Researcher: This site on the DUF6915 domain-containing protein poses a mixed chemical problem: a strand with backbone groups to satisfy, beside helices that carry both greasy and charged side chains. Our starting point is an 84-residue minibinder.

Target: MSHPYHHAQSSARKYGGVPEDYLEIHSWFDGSKSQMANFRHRALRHHAFGIFEMEALFGTTLVNSAGKAIPTRFIGEQHVREDCGGIIPSAQDWLRGIPSKPWMNVGRLADDIVRVPMGEAPDLSVETWRAAVAACETTLGHRDWADRIETMLTGQSAPISY

Starting binder: SVTLFILNIPVDEESDESEEELYAKAAKPTARFFLLIEQKIAKIKDPEKREEKLDEAEELLDEIEEKLESGDYNMTYELEIDDD

Here is the predicted structure of the unmutated complex.
């Protein structure tokens, strides 16, 4: 008896219909076994992101053979909880502790994303800007960023030096 | 750690804002963007990597200055910084 069919039987007991109503979704979750013959294949699909991918593939609603509308997310959550000790891990939970390899970092994924706000930017006076730049003197060295950005903030050319 | 810094100034091309208002909309976020980038670059321990990232950021500053001088205030720029 295939492992997906056991999940499908469980879905039918909970939501009605027959196991065949749910089998395609459960088979999709376990399809990653083709890539890896042990329980670690679950790292590919058995997580919260995998449930969203399942919804993208099967739609948000399944109508079973008894005519009942069931959110497909419930079927996906059931599969993952049954295989993961009652929890729904994140994809990051699966990947935690995997050592970085050089090939993983070729197209670097950011650990953090900092967006300069689209709305009201903090008021940044020329004095505040120069103080911040002066604190980084070693980093900037001979670069003229302080003057260029000061000109930008004032909307005019730098004063002619005498 | 690796941080992606994003400057996005979406000025509506049909805006009726004055040139002074549009310039200010671009200039202040730009200054903050370079302040944040500078602070992250300062944390890079390898002097050669630090200089390479400063060069990359300076190319962005050159480009932004050209856009502001030409009156093109709609800007999107990114810089990825790994400070090890």
């Amino acid at each position: 008896m295939s492992h997906p069919y056991h999940h499908a039987q469980s879905s039918a007991r909970k939501y009605g219909g027959v196991p065949e109503d749910y089998l395609e979704i459960h088979s999709w979750f376990d399809g990653s076994k083709s890539q890896m013959a042990n329980f670690r294949h679950r790292a590919l699909r058995h997580h919260a992101f995998g449930i969203f991918e399942m919804e993208a593939l099967f739609g948000t609603t399944l109508v079973n053979s008894a005519g009942k509308a069931i959110p497909t997310r419930f079927i996906g959550e059931q599969h993952v909880r049954e295989d993961c000790g009652g929890i729904i891990p994140s994809a990051q939970d699966w990947l935690r502790g995997i050592p970085s390899k050089p090939w993983m970092n070729v197209g670097r994924l950011a650990d953090d994303i900092v967006r300069v706000p689209m709305g009201e930017a903090p008021d940044l006076s020329v004095e505040t800007w120069r103080a911040a730049v002066a604190a980084c003197e070693t980093t900037l060295g001979h670069r003229d960023w302080a003057d260029r950005i000061e000109t930008m903030l004032t909307g005019q050319s730098a004063p002619i030096s005498y | 750690s690796v941080t992606l810094f994003i400057l996005n100034i979406p000025v509506d091309e049909e805006s009726d804002e004055s040139e002074e208002e549009l310039y200010a909309k671009a200039a202040k976020p730009t200054a903050r963007f370079f302040l944040l980038i500078e602070q992250k670059i300062a944390k890079i321990k390898d002097p050669e990597k630090r200089e390479e990232k400063l060069d990359e950021a300076e190319e962005l500053l050159d480009e932004i200055e050209e856009k502001l001088e030409s009156g093109d205030y709609n800007m999107t720029y990114e810089l990825e910084i790994d400070d090890d």

Modeller: All structures and outcomes here are computed predictions, untested by experiment. The binder's first strand pairs with the target's strand, and its two helices lie against the target's helices. Each step edits the best binder so far, the parent.

Researcher: Take P10Y/E38M. Binder Pro10, in a loop, touches target Met118; Glu38, in the first helix, touches target Cys136 and Leu140. Is this likely to hurt the interaction?

Modeller: No, it is predicted to help, and becomes the parent. Met38 adds target Trp129, Ala132 and Val133, while Tyr10 only grazes target Arg73 and Met118. Methionine probably suits that nonpolar patch better than a carboxylate, though the edits aren't separated.

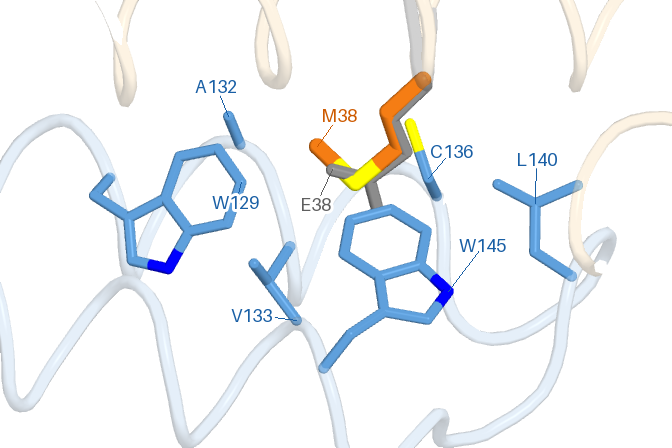
E38M, old side chain gray and new orange, with target Trp129, Ala132, Val133, Cys136 and Leu140 in blue. These views use one predicted model apiece and draw its polar contacts as dashes; the text goes by what most predictions agree on, which may be fewer bonds.

Researcher: In the first helix, Arg32 rests on target Val116, and Gln39 skims target Ala132 and Cys136. Is R32L/Q39A expected to increase affinity?

Modeller: No change is expected, so the parent stays. Leu32 keeps Val116 and adds target Pro122, and Ala39 still skims Cys136. Arginine's charge seems dispensable here.

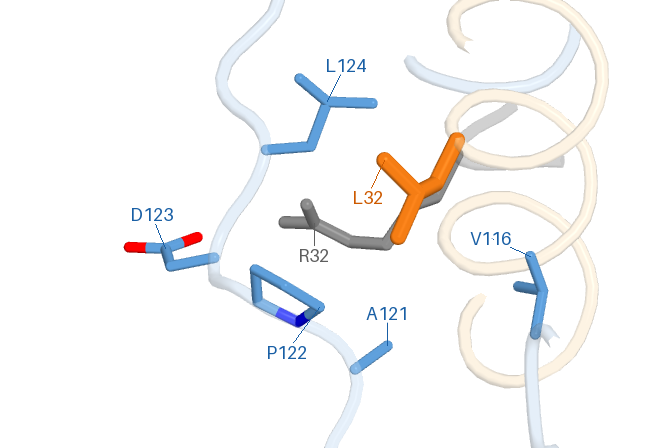
R32L beside target Val116 and Pro122.

Researcher: First-helix Phe34 sits against target Trp129, Trp145 and Ile149, and second-helix Arg50 against target Thr139. Does F34L/R50L bind less well?

Modeller: Yes, less well in the prediction, so it is dropped. Leu50 keeps Thr139, but Leu34 touches Ile149 and target Met152 and neither tryptophan. Losing those rings may be the cost.

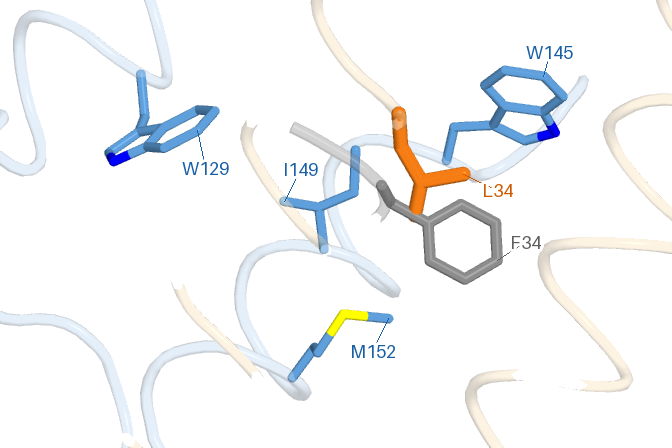
F34L among target Trp129, Trp145, Ile149 and Met152.

Researcher: First-helix Lys28 forms a salt bridge with target Asp123, and Arg32 meets target Val116. Is K28R/R32Q likely to hurt?

Modeller: No, the predicted interaction stays about the same, and the parent stands. Arg28 keeps the bridge, and Gln32 touches Val116 and target Pro122, so both plausibly fill the old roles.

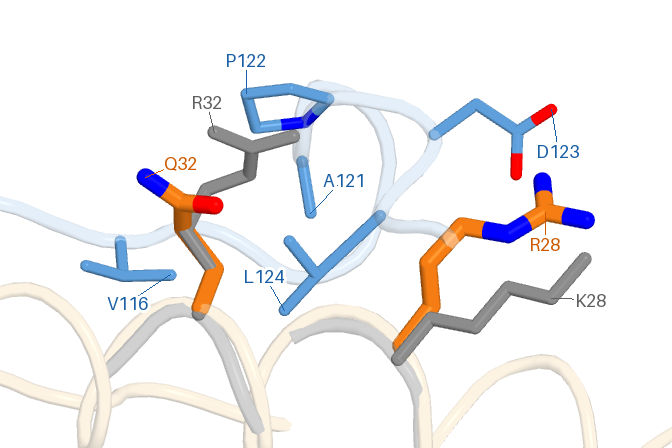
K28R/R32Q near target Val116, Pro122 and Asp123.

Researcher: Loop residue Glu14 brushes target Ala69, and second-helix Ala57 brushes target Trp145. Should E14K/A57R raise affinity?

Modeller: No, a decrease is expected, and neither edit is kept. Lys14 has no lasting contact. Arg57 lies on Trp145, but binder Met38 loses target Trp129 and Ala132, perhaps because the bulkier arginine disturbs nearby packing.

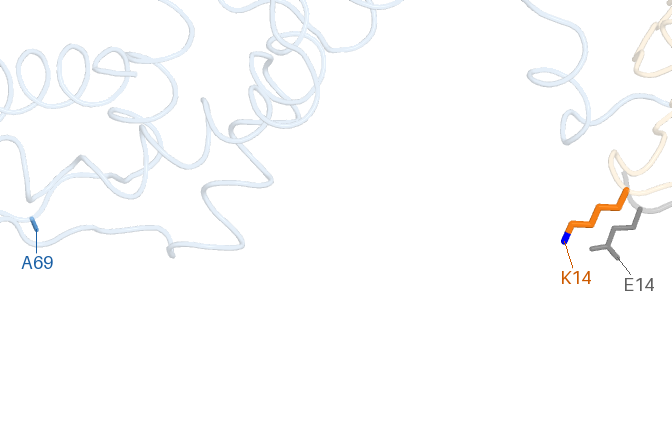
E14K near target Ala69.

Researcher: First-helix Ile41 just reaches target Leu140, and second-helix Ser70 has no regular partner. Does I41V/S70I bind less well?

Modeller: No, it is predicted to bind about as well, and the parent stays. Val41 still grazes Leu140 and Ile70 finds no partner, so both positions look peripheral.

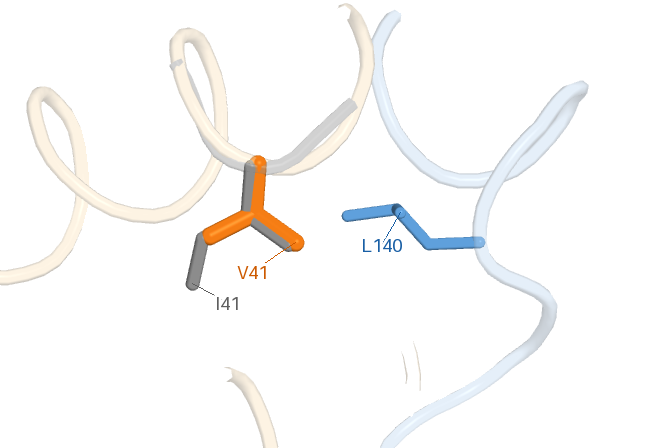
I41V beside target Leu140.

Researcher: First-helix Lys25 leans on target Met118, and Phe34 on target Trp129, Trp145 and Ile149. Would K25N/F34L hurt?

Modeller: Yes, it is predicted to, and is discarded. Asn25 only skims Met118, and Leu34 again trades the tryptophans for target Met152. The repeat casts suspicion on leucine, though it never appears alone.

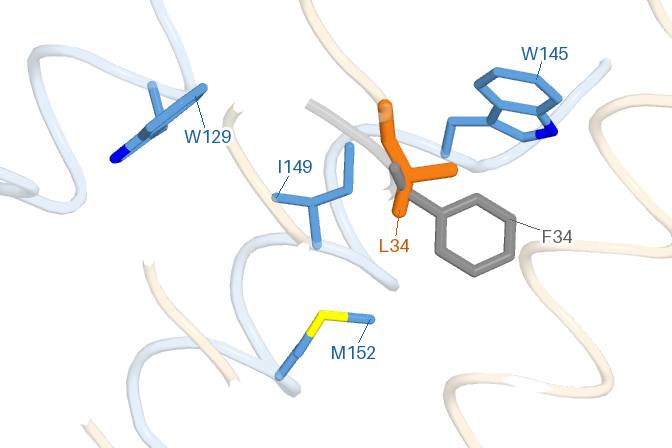
F34L with target Trp129, Trp145, Ile149 and Met152.

Researcher: First-helix Glu19 has no stable contact, while second-helix Leu61 touches target Trp145, Arg148 and Ile149. Is E19A/L61A expected to increase affinity?

Modeller: No, a decrease is expected, so the parent remains. Ala19 stays free and Ala61 retains only Trp145. The binder shifts, and its Met38 loses target Trp129, Ala132 and Val133. Leucine's bulk probably helps seat the helices.

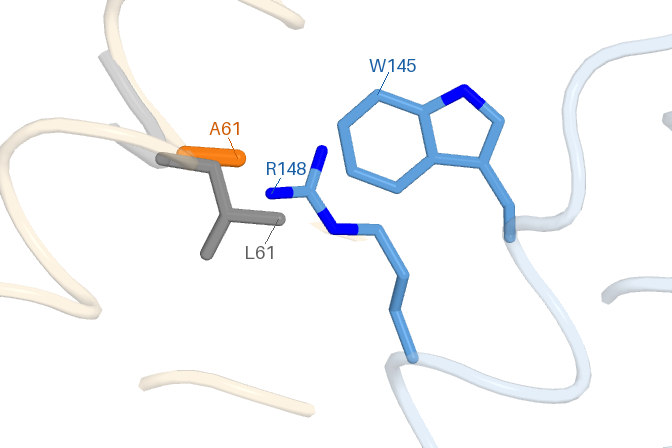
L61A beside target Trp145 and Arg148.

Researcher: Strand residue Val2 touches target Leu109 and Ala110 and makes backbone hydrogen bonds with target Asp111 and Asp112. Binder Tyr10 grazes target Arg73 and Met118. Does V2K/Y10S bind less well?

Modeller: No, about as well by prediction, and it isn't adopted. Lys2 keeps Ala110 and the backbone bonds, which need no particular side chain, and Ser10 grazes Met118. Tyrosine seems dispensable, which points to Met38 for the earlier gain.

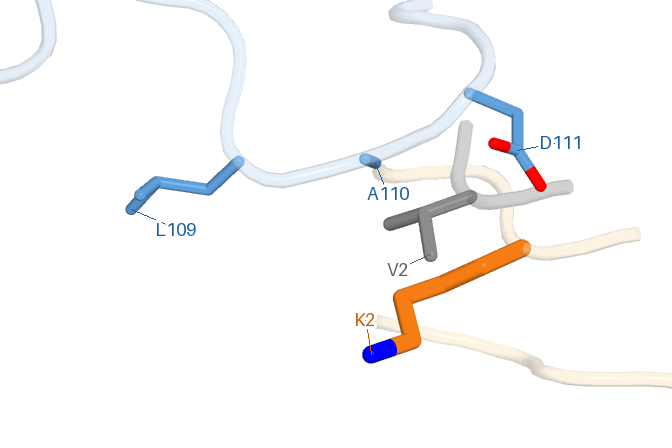
V2K near target Leu109, Ala110 and Asp111.

Researcher: Second-helix Glu58 bridges target Arg143 and Arg148 and touches target Trp145. Binder Phe34 meets that ring, plus target Trp129 and Ile149. Is F34M/E58D likely to hurt?

Modeller: Yes, weaker binding is predicted, and the pair is dropped. The binder shifts and Met34 keeps only Ile149. Asp58 holds Arg148 and hydrogen-bonds to Trp145, but loses Arg143 and sits near target Asp144. The shorter acid may balance these charges poorly, but either edit could be responsible.

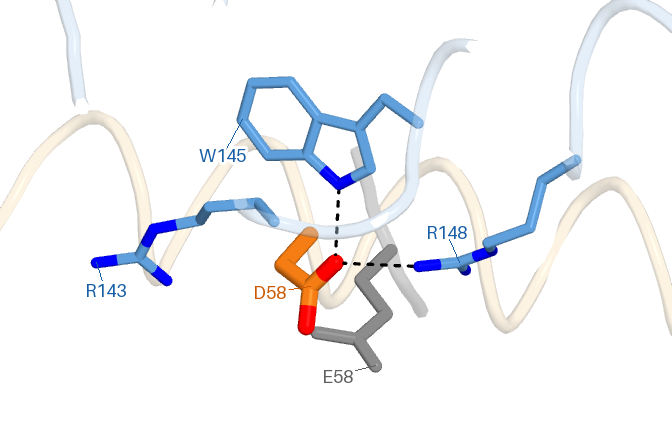
E58D among target Arg143, Trp145 and Arg148.

Researcher: Binder Glu14 brushes target Ala69, and second-helix Glu65 bridges target Arg148. Should E14R/E65D increase affinity?

Modeller: No, a decrease is expected, so the parent stays. Arg14 gains target Phe74 and Asp65 keeps the bridge, which doesn't explain the decline. Indirect effects might: binder Asp12 nears the like-charged target Glu77, and binder Tyr23 leaves target Met152.

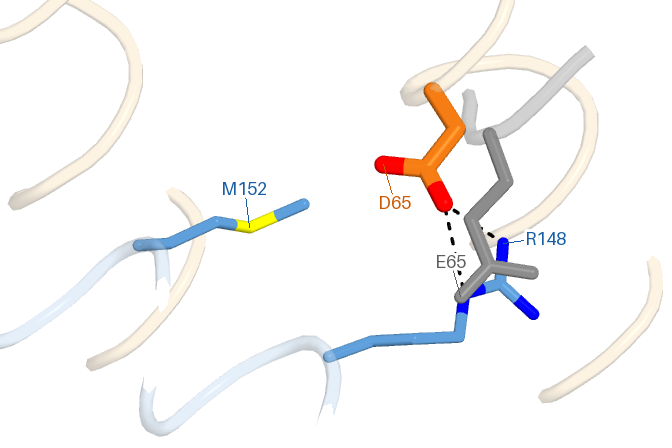
E65D beside target Arg148 and Met152.

Researcher: Binder Val2 touches target Leu109 and Ala110 alongside its backbone pairing, and binder Ser70 is unengaged. Does V2K/S70E bind less well?

Modeller: No, modelled binding is about equal, and the parent is retained. Lys2 again preserves Ala110 and the pairing, and Glu70 stays free. The backbone appears to do the work at position 2.

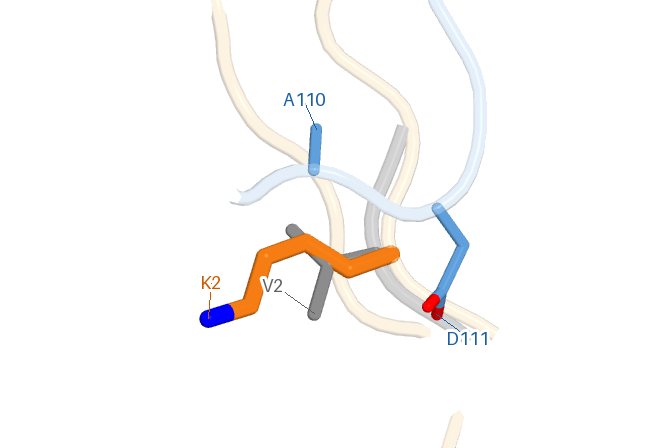
V2K beside target Ala110 and Asp111.

Researcher: In the first helix, Leu35 contacts target Leu124, Trp129 and Ala132, and Ala42 contacts target Thr139 and Leu140. Would L35Y/A42I hurt?

Modeller: No, little change is predicted, and the parent stands. Tyr35 keeps those partners and adds target Thr128, while Ile42 switches to target Cys136. There seems to be room for bulk without a net reward.

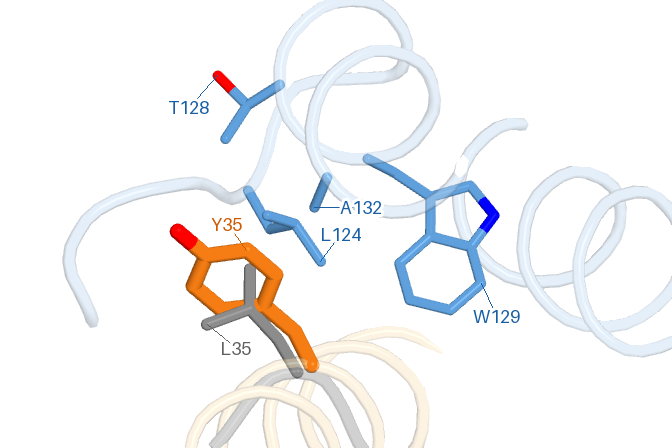
L35Y among target Leu124, Thr128, Trp129 and Ala132.

Researcher: First-helix Tyr23 lies on target Met152 and Ser157, and binder Glu65 pairs with target Arg148. Is Y23A/E65K expected to raise affinity?

Modeller: No, a large decrease is expected, and it is rejected. Neither new residue holds a contact, the binder shifts, and its Phe34 and Met38 lose some packing. Removing a ring and reversing a charge that faced arginine could both contribute.

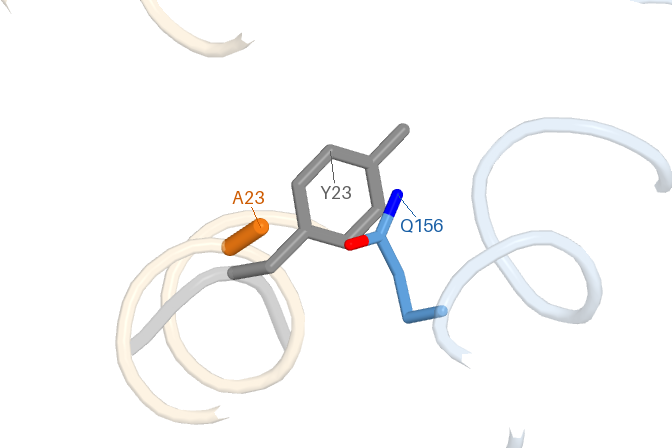
Y23A near target Gln156.

Researcher: At the binder's tip, Ser1 touches target Asp111, while binder Ser70 has no partner. Does S1G/S70N bind less well?

Modeller: No, computed binding is much the same, so the parent stays. Neither Gly1 nor Asn70 makes a lasting contact, suggesting that the terminal contact is worth little.

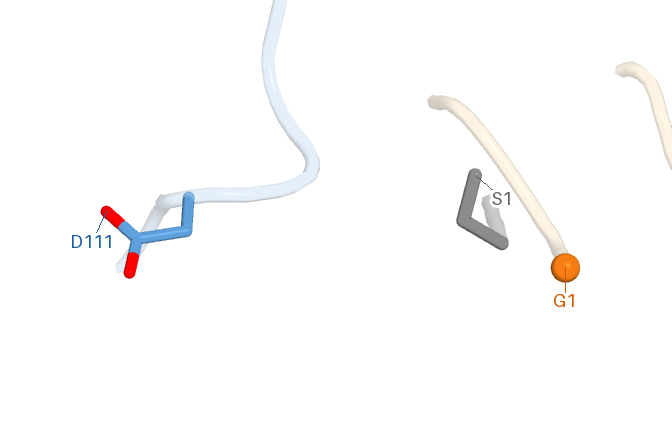
S1G beside target Asp111.

Researcher: Strand residue Asn8 hydrogen-bonds to target Arg115, and first-helix Pro29 rests on target Met118. Is N8E/P29S likely to hurt?

Modeller: No, it is predicted to help, and becomes the parent. Glu8 forms a salt bridge with Arg115 and backbone bonds with target Val116 and Met118. Ser29 hydrogen-bonds to the backbone of target Pro117 and Gly119. The binder shifts, taking its Phe34 off target Ile149 and its Met38 off target Trp129. The new polar bonds probably outweigh those losses, though the credit can't be divided.

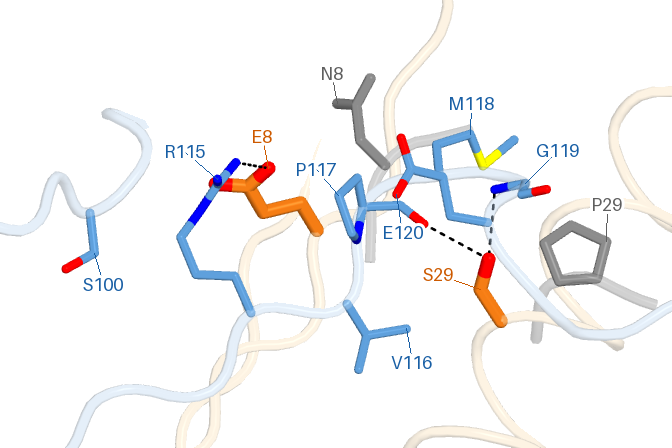
N8E/P29S along target Arg115, Val116, Pro117, Met118 and Gly119.

Researcher: Binder Phe34 now rests only on target Trp145, and second-helix Leu68 skims target Met152. Is F34M/L68M expected to increase affinity?

Modeller: Yes, an increase is expected, and both edits are kept. Met34 reaches Trp145 and target Ile149, and Met68 settles onto Met152. Flexible methionines may fit the shifted interface better. The earlier setback with F34M involved another parent and partner edit, so context probably matters.

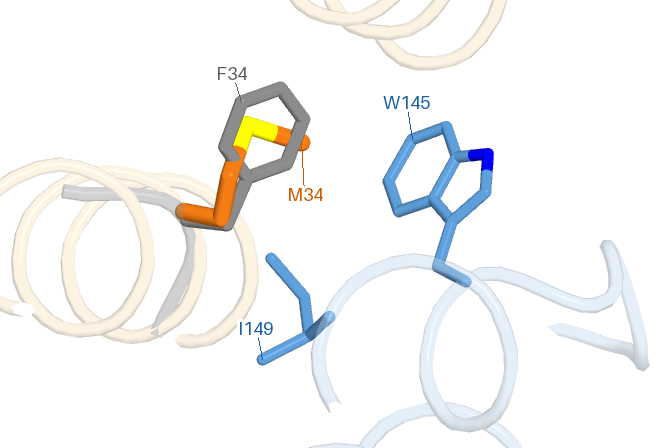
F34M beside target Trp145 and Ile149.

Researcher: Which design is best overall?

Modeller: The one carrying N8E/P10Y/P29S/F34M/E38M/L68M. It is predicted to be far better than the start, with a confidently modelled interface.

Final binder: SVTLFILEIYVDEESDESEEELYAKAAKSTARFMLLIMQKIAKIKDPEKREEKLDEAEELLDEIEEKMESGDYNMTYELEIDDD

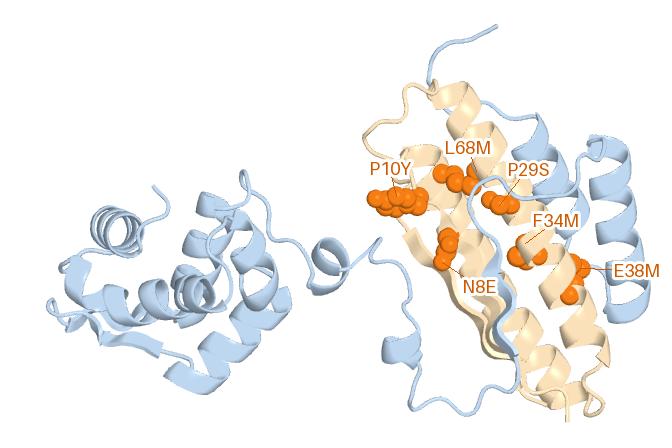
The final complex, target pale blue and binder pale orange, with side chains that differ from the start as orange spheres.

Researcher: So what does this target want from a binder?

Modeller: The predictions favor a strand whose backbone, at binder positions 2, 4, 6 and 8, pairs along target Asp111 to Met118. They favor an acid at 8 facing target Arg115, together with a small hydrogen-bond donor at 29 facing the backbone of target Gly119.

Against the target's helices, they favor substantial nonpolar side chains: methionine at binder position 38, a residue at 34 that reaches target Trp145, leucine at 61, and binder Tyr23 and Met68 around target Met152. Beside that core, binder Glu51, Asp55, Glu58, Asp62 and Glu65 complement target Arg143 and Arg148.

They disfavor leucine at 34, alanine at 23 or 61, arginine at 57, a positive charge at 14, shorter acids at 58 or 65, and lysine at 65, although each warning rests on paired edits. Binder positions 1, 2, 10, 32, 41 and 70 appear tolerant of the changes tried.